# Sequence edits in a minibinder against Thermoprotei ferredoxin

The target was ferredoxin from Thermoprotei.

Target sequence: MAKVVVDKESCIACGVCWALAPDIFELDPVSGKTRVRDPYKKNDDEKQSVGEVPDDLAEVAKNAAASCPTGSIKVE

Starting binder sequence: SPSPVSKEEVNEAYVIALKKMIKIVEDIKNGKDERSKKDIRRFVRNRLKGHRKFLEEFGDELSDEAKELLKEVIELLEEILKELN

Predicted structure:
Amino acid sequence: MAKVVVDKESCIACGVCWALAPDIFELDPVSGKTRVRDPYKKNDDEKQSVGEVPDDLAEVAKNAAASCPTGSIKVE
Amino acid sequence: SPSPVSKEEVNEAYVIALKKMIKIVEDIKNGKDERSKKDIRRFVRNRLKGHRKFLEEFGDELSDEAKELLKEVIELLEEILKELN
């Protein structure tokens, strides 16, 4: 399992991450920013979205994080 | 380690995201969005700020298709925001 954290405060809401990794990320309809989707979501509020992904999705998550222009996604 | 995502892949992903935004804006304009005015305004403000910043910082790296869609999305979001005031 890999932990995924989206910092919604620094996210500029471009949408690249959920377009690159639609199995993991989605558009948050409240803020317009990025959030981790079910079934991987663990916690989601106005400031951040936290989830855990299985190991076979960890590389996809890291690629999306690397493509985020503001560095708003961390994969641990 | 993961392979770097190419500029071409980022552009293709952004085109997908922008096309989704156009559909969302069309639904808002056509009264098909069930969110409150307050929630739509917050959504639109956040998206508009982000798209303007992306155009400013990365616009020269965008494909012609992505840049045209981005400009269209910005205009549509501005129109919605004026109508919600």

All structures and binding outcomes described here were predicted by computation, and none was measured.

## 1. Pro4 to Ile

After the edit of Pro4 to Ile, the binder was predicted to hold the target about as tightly as the parent sequence, here the starting design. The proline, in the binder's N-terminal loop, had no stable target contact, and isoleucine only grazed target Asn63. The edit was not kept.

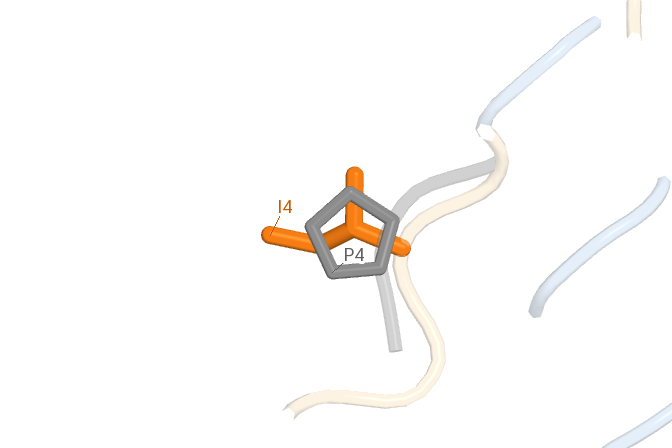
Pro4 to Ile, with the old side chain gray and the new one orange; target residues, blue in close-ups, are too distant to appear here. The close-ups each come from a single predicted structure, whose polar contacts are dashed; the discussion ignores those that don't recur across predictions.

## 2. Arg42 to Leu

With Arg42 changed to Leu, engagement of the target was expected to be preserved. Arg42, in binder helix 2, brushed target Val30, Ser31 and Glu46, and leucine brushed only the first two. Such marginal contacts apparently mattered little, and the parent sequence stood.

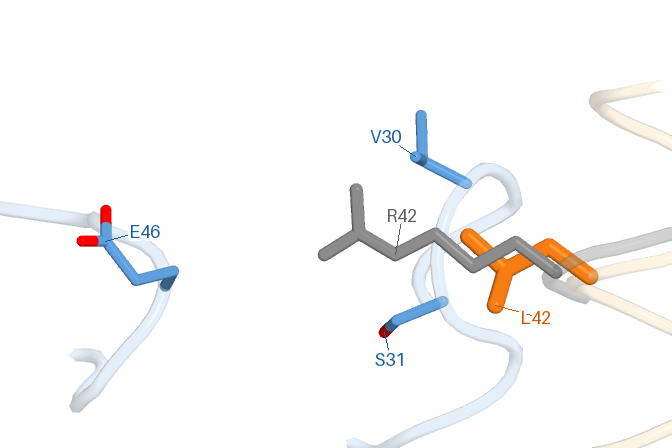
Arg42 to Leu, with target Val30, Ser31 and Glu46.

## 3. Pro2 to Ser and Arg47 to Met

Modelled engagement by the candidate carrying Pro2 to Ser and Arg47 to Met remained essentially unchanged. Neither loop residue at position 2 made lasting target contact. In helix 2, methionine packed against target Ala13 and Gly32 as arginine had, but gave up the hydrogen bonds to their backbone, which suggested that those bonds were dispensable. The pair was not adopted.

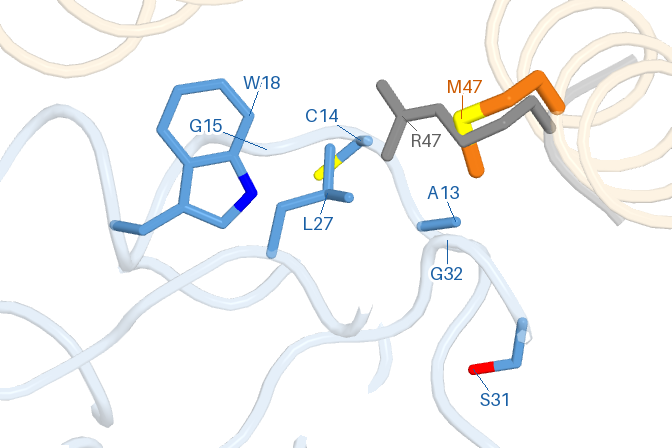
Arg47 to Met, with target residues including Ala13, Ser31 and Gly32.

## 4. Lys20 to Val and Arg47 to Met

Introduced together, Lys20 to Val and Arg47 to Met improved the predicted affinity. Valine, in helix 1, took over lysine's packing against target Trp18. Met47 again kept arginine's packing without its hydrogen bonds, and binder His51 gained contact with target Cys14.

Because Met47 had brought no gain alongside Ser2, valine was the likelier contributor, perhaps by covering the indole ring without holding a charge beside it. It was not tested alone, however. This candidate became the parent sequence.

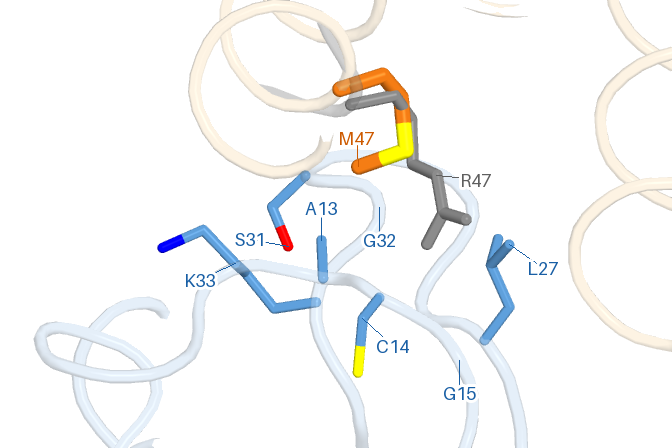
Arg47 to Met, with target residues including Ala13, Cys14 and Gly32.

## 5. Ile24 to Met and Met47 to Phe

When Ile24 to Met with Met47 to Phe was compared with the parent sequence, predicted binding favored the parent. Met24 rested against target Leu27, which isoleucine had only skimmed, and Phe47 retained target Ala13 and Gly32. However, binder Ile16 lost target Ala19, and binder Asn46 lost its hydrogen bond to target Ser31 and its packing against Lys33. Either new side chain may have nudged the helices out of place, and both edits were dropped.

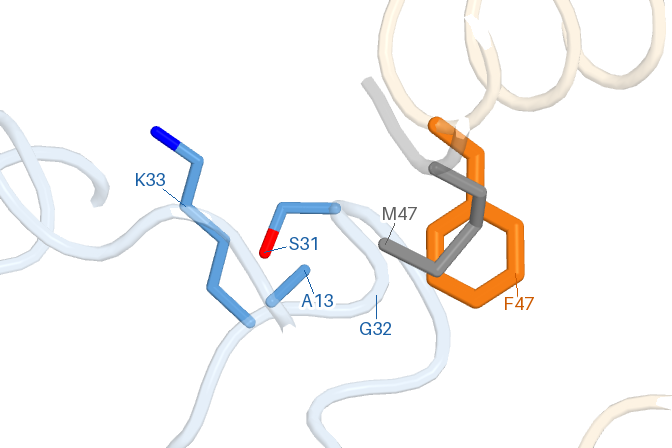
Met47 to Phe, with target Ala13, Ser31, Gly32 and Lys33.

## 6. Phe54 to Leu

After Phe54 to Leu, the binder was predicted to hold the target more tightly than the parent sequence did. The phenylalanine, in helix 2, had spanned target Ile12, Cys14 and Pro69, whereas leucine met only Ile12. Binder His51 left target Cys14, and binder Ala13 gained target Val16. A smaller aliphatic side chain may have let the helices seat more comfortably. The edit was carried forward.

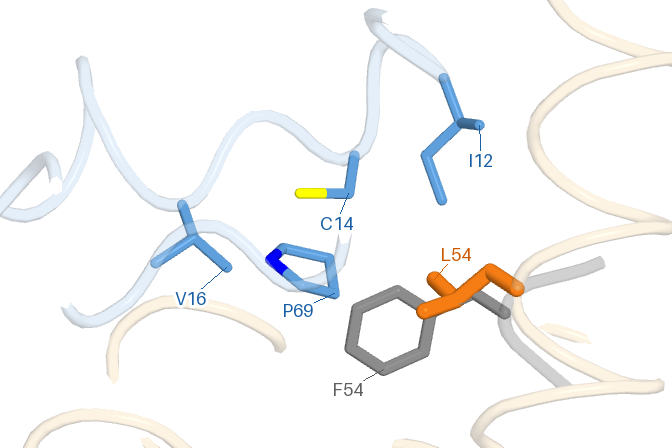
Phe54 to Leu, with target Ile12, Cys14, Val16 and Pro69.

## 7. Tyr14 to Ile and Leu54 to Met

With Tyr14 changed to Ile and Leu54 to Met, engagement was expected to be severely impaired. The tyrosine, in helix 1, had covered target Cys14 and Val16, but isoleucine reached only Val16. Met54 kept target Ile12 and extended to Cys14. The missing ring, the longer side chain at 54 or both could have been responsible. Neither edit was kept.

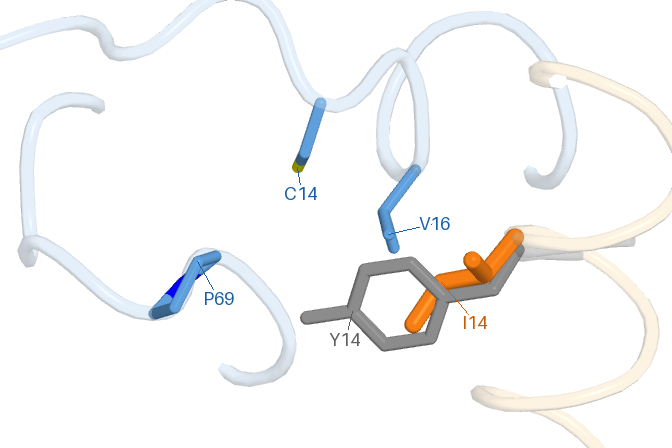
Tyr14 to Ile, with target Cys14, Val16 and Pro69.

## 8. Ile16 to Val and Met21 to Thr

Modelled engagement by the candidate carrying Ile16 to Val and Met21 to Thr strengthened. Both edits shortened side chains in helix 1. Valine still lay against target Ala19, while position 21 traded a glancing contact with target Leu27 for one with Trp18.

Binder Phe43 gained target Pro29, but several contacts disappeared, including the hydrogen bond from binder Asn46 to target Ser31. The contacts did not clearly explain the gain, and neither edit was isolated. Both entered the parent sequence.

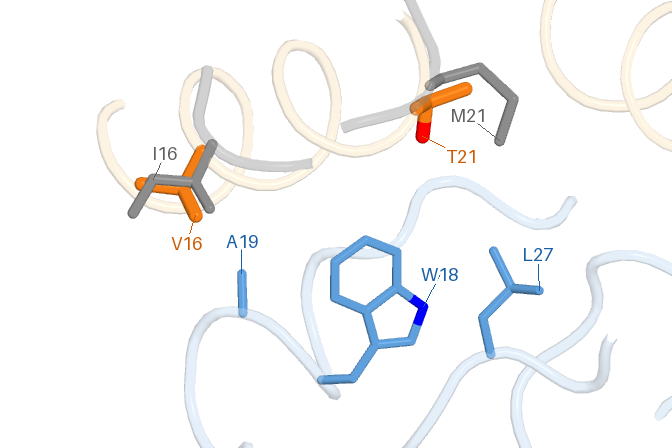
Ile16 to Val and Met21 to Thr, with target Trp18, Ala19 and Leu27.

## 9. Leu18 to His and Arg42 to Leu

Introduced into the binder, Leu18 to His and Arg42 to Leu left the predicted affinity about the same. Leu18, in helix 1, had no consistent target contact, and histidine only just reached target Cys14. Position 42 grazed target Val30 before and after. Both sites appeared peripheral, and the edits were set aside.

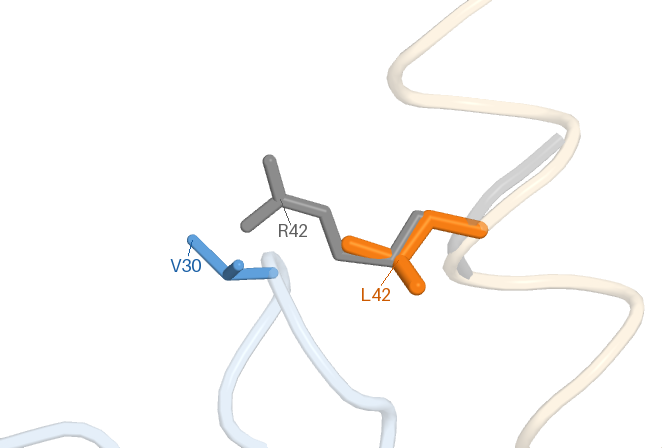
Arg42 to Leu, with target Val30.

## 10. Leu54 to Phe

Between the Leu54 to Phe candidate and the parent sequence, the predicted advantage lay heavily with the parent. The restored ring again added target Cys14 and Pro69 to the contact with Ile12, but binder Lys53 and Phe58 both lost their packing against that isoleucine. Together with candidate 6, this suggested that phenylalanine here gained contacts at the expense of the overall fit. Leu54 was retained.

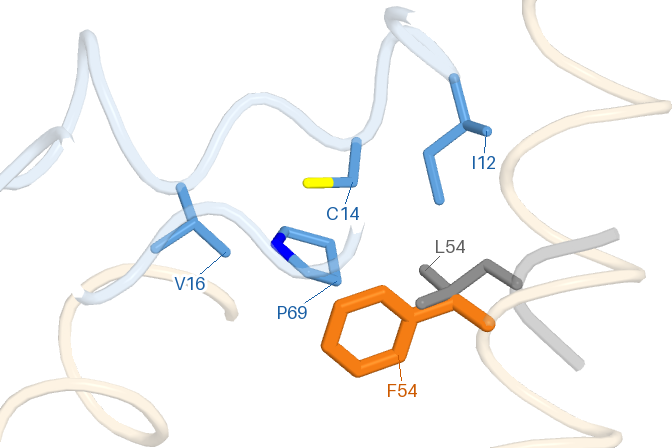
Leu54 to Phe, with target Ile12, Cys14, Val16 and Pro69.

## 11. Val20 to Trp

After Val20 to Trp, the binder's predicted hold on the target was looser than that of the parent sequence. Both side chains lay against target Trp18, so the contacts alone did not account for the decline. A second indole may have been too bulky for the space, and valine stayed.

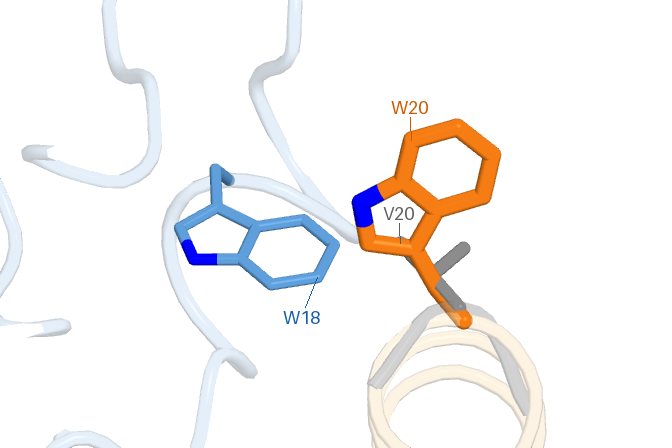
Val20 to Trp, with target Trp18.

## 12. Arg42 to Asp

With Arg42 changed to Asp, engagement was expected to be maintained. Arginine's faint contact with target Val30 disappeared, and aspartate formed no stable replacement. Tolerance of both leucine and a reversed charge implied that this position contributed little. The parent sequence was unchanged.

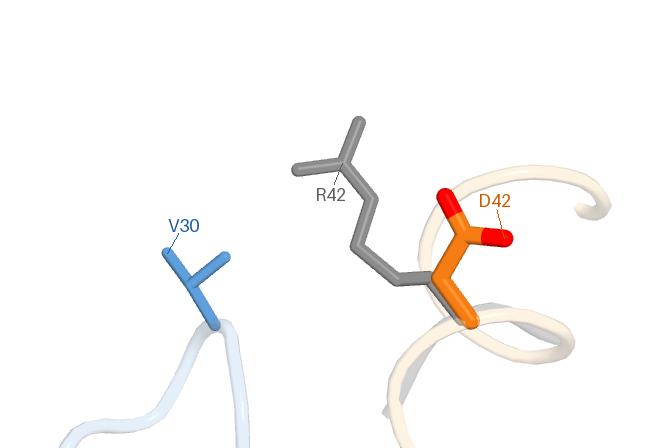
Arg42 to Asp, with target Val30.

## 13. Ala13 to Met

Computed engagement by the Ala13 to Met candidate weakened. The binder's alanine, in helix 1, had sat against target Leu20, and methionine reached Ala19 as well. The added contact did not help, possibly because a long side chain hindered the close approach of the binder and target helices. The edit was discarded.

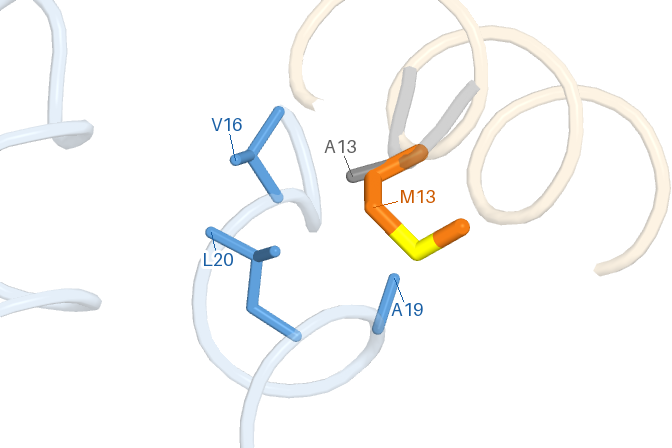
Binder Ala13 to Met, with target Val16, Ala19 and Leu20.

## 14. Ala17 to Leu and Arg42 to Met

Introduced together, Ala17 to Leu and Arg42 to Met greatly compromised the predicted affinity. Ala17, in helix 1, had nestled against target Gly15 and Trp18, but this candidate could not be placed reliably on the target. Since the peripheral position 42 had tolerated other edits, crowding by Leu17 was the more plausible cause, though unproven. Neither edit was retained.

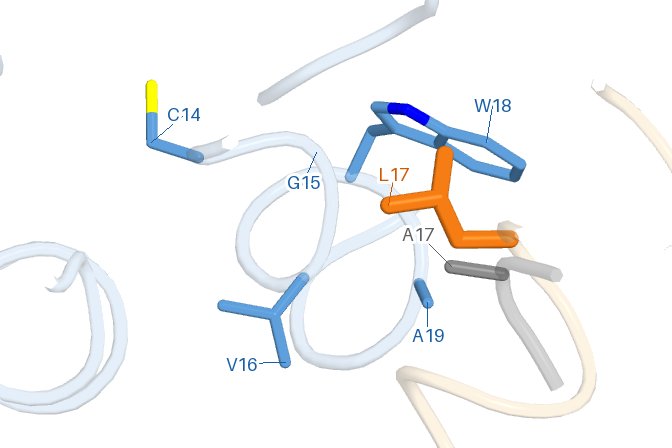
Ala17 to Leu, with target residues Cys14, Gly15, Val16, Trp18 and Ala19.

## 15. Gly50 to Asp and Phe58 to Ser

When Gly50 to Asp with Phe58 to Ser was set against the parent sequence, predicted binding favored the parent. In helix 2, Asp50 packed against target Ile12, which glycine had scarcely reached, and formed a salt bridge with target Lys33. Phe58 had covered target Ile12, Pro69 and Thr70, whereas serine merely brushed Pro69. The lost nonpolar cover may have outweighed the salt bridge, but the edits were not separated. Both were dropped.

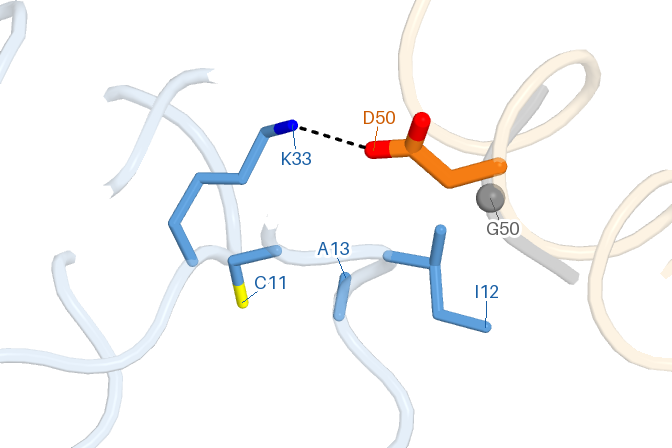
Gly50 to Asp, with target Cys11, Ile12, Ala13 and Lys33.

## 16. Tyr14 to His and Ala17 to Leu

After Tyr14 to His and Ala17 to Leu, the binder was predicted to hold the target far more loosely than the parent sequence did. The original pair had covered target Cys14, Gly15, Val16 and Trp18, but the new complex was too uncertain to assign contacts. This echoed the earlier Leu17 candidate, although the smaller, more polar histidine may also have contributed. The parent sequence stood.

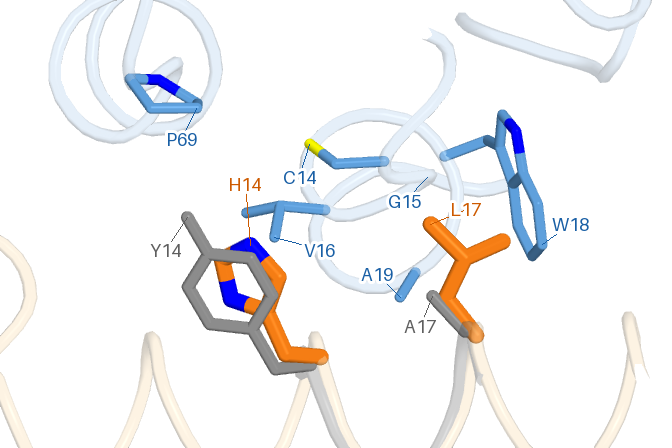
Ala17 to Leu and Tyr14 to His, overlaid on the parent sequence's pose, with target residues including Cys14, Gly15, Val16 and Trp18.

## 17. Pro4 to Tyr and His51 to Trp

With Pro4 changed to Tyr and His51 to Trp, engagement was expected to be strongly impaired. Position 4 only skimmed target Asn63 in either form. In helix 2, His51 had rested on target Ala13, whereas tryptophan lay on Cys14, and binder Phe58 lost target Ile12. The large ring may have displaced helix 2, although it was not tested alone. Neither edit was adopted.

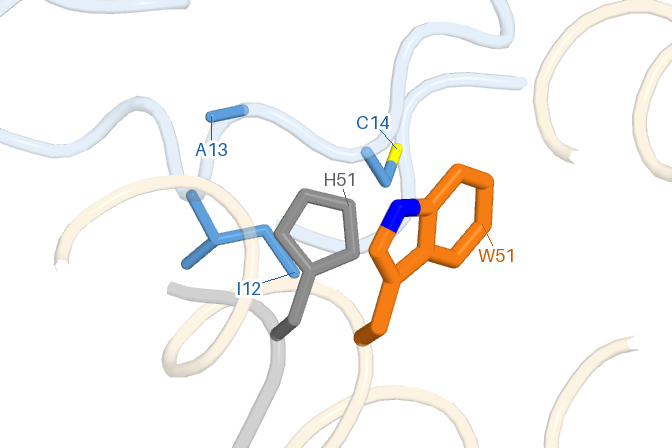
His51 to Trp, with target Ile12, Ala13 and Cys14.

## 18. Ala13 to Lys and Phe58 to Trp

Modelled engagement by the candidate carrying Ala13 to Lys and Phe58 to Trp fell sharply. No dependable binding arrangement emerged. Lysine brought length and charge where alanine had met target Leu20, and tryptophan enlarged the ring that had covered target Ile12, Pro69 and Thr70. Either could have spoiled the fit, and both were discarded.

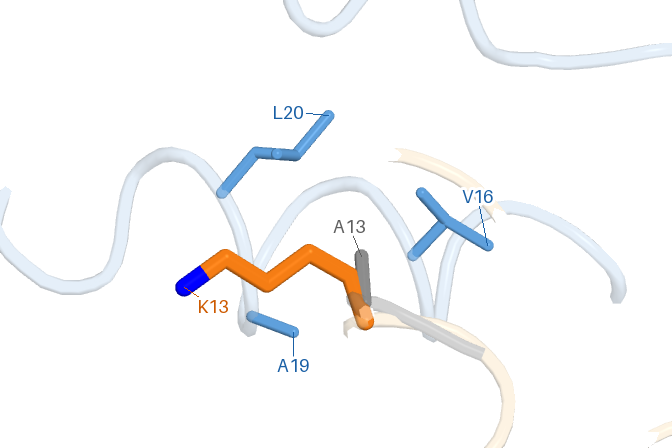
Binder Ala13 to Lys, with target Val16, Ala19 and Leu20.

## 19. Phe43 to Tyr and Phe58 to Ala

Introduced into the binder, Phe43 to Tyr and Phe58 to Ala gave a much poorer predicted affinity. Phe43, in helix 2, had contacted target Leu27, Pro29, Ser31 and Gly32, but tyrosine kept only Ser31, perhaps because its hydroxyl fitted poorly there. Ala58 retained none of phenylalanine's contacts, and binder Lys53 lost target Ile12. With two patches disturbed at once, the loss could not be apportioned. Neither edit was kept.

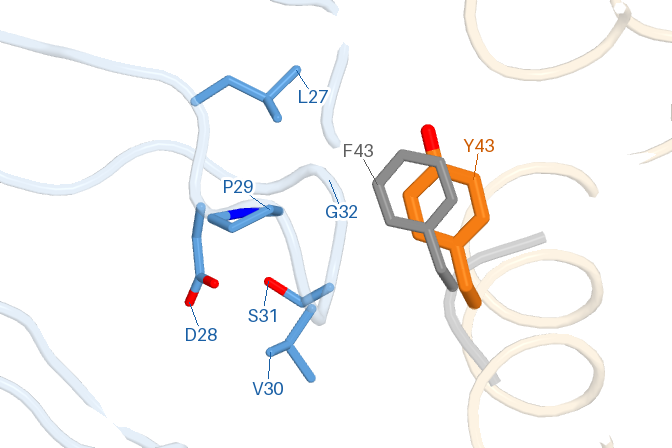
Phe43 to Tyr, with target residues Leu27 through Gly32.

## Final design

The best design combined the edits of candidates 4, 6 and 8: Ile16 to Val, Lys20 to Val, Met21 to Thr, Arg47 to Met and Phe54 to Leu. Its predicted binding was far better than that of the starting design, and its interface was modelled with confidence.

Final binder sequence: SPSPVSKEEVNEAYVVALKVTIKIVEDIKNGKDERSKKDIRRFVRNMLKGHRKLLEEFGDELSDEAKELLKEVIELLEEILKELN

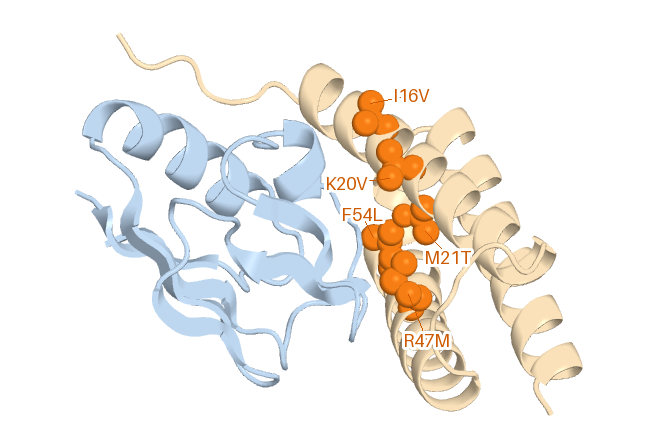
The final complex, with the target pale blue, the binder pale orange and the side chains that differ from the start shown as orange spheres.

## What the predictions favored

The predictions favored a compact, largely nonpolar binding face, and every retained edit made a side chain smaller. On binder helix 1, they preferred alanine at 13 against target Leu20 and valine at 20 against target Trp18. Paired edits also supported alanine at 17 against target Gly15 and Trp18, tyrosine at 14 over target Cys14 and Val16, and valine at 16 against target Ala19 together with threonine at 21.

On binder helix 2, the clearest preference was for leucine over phenylalanine at 54, which shared target Ile12 with binder Lys53. The favored interface also placed phenylalanine at 43 on the target stretch from Leu27 to Gly32, methionine at 47 on target Gly32, histidine at 51 on target Ala13, and phenylalanine at 58 over target Ile12, Pro69 and Thr70, although these positions were varied only in pairs. Binder Arg35, never edited, hydrogen-bonded to the backbone of target Pro29, while position 42 was permissive.

The predictions disfavored added bulk at binder positions 13, 20 and 54, and probably at 17 and 51, as did every candidate that replaced Tyr14, Phe43 or Phe58 fare poorly. Overall, they rewarded side chains sized to fit this surface over those that simply reached more of it.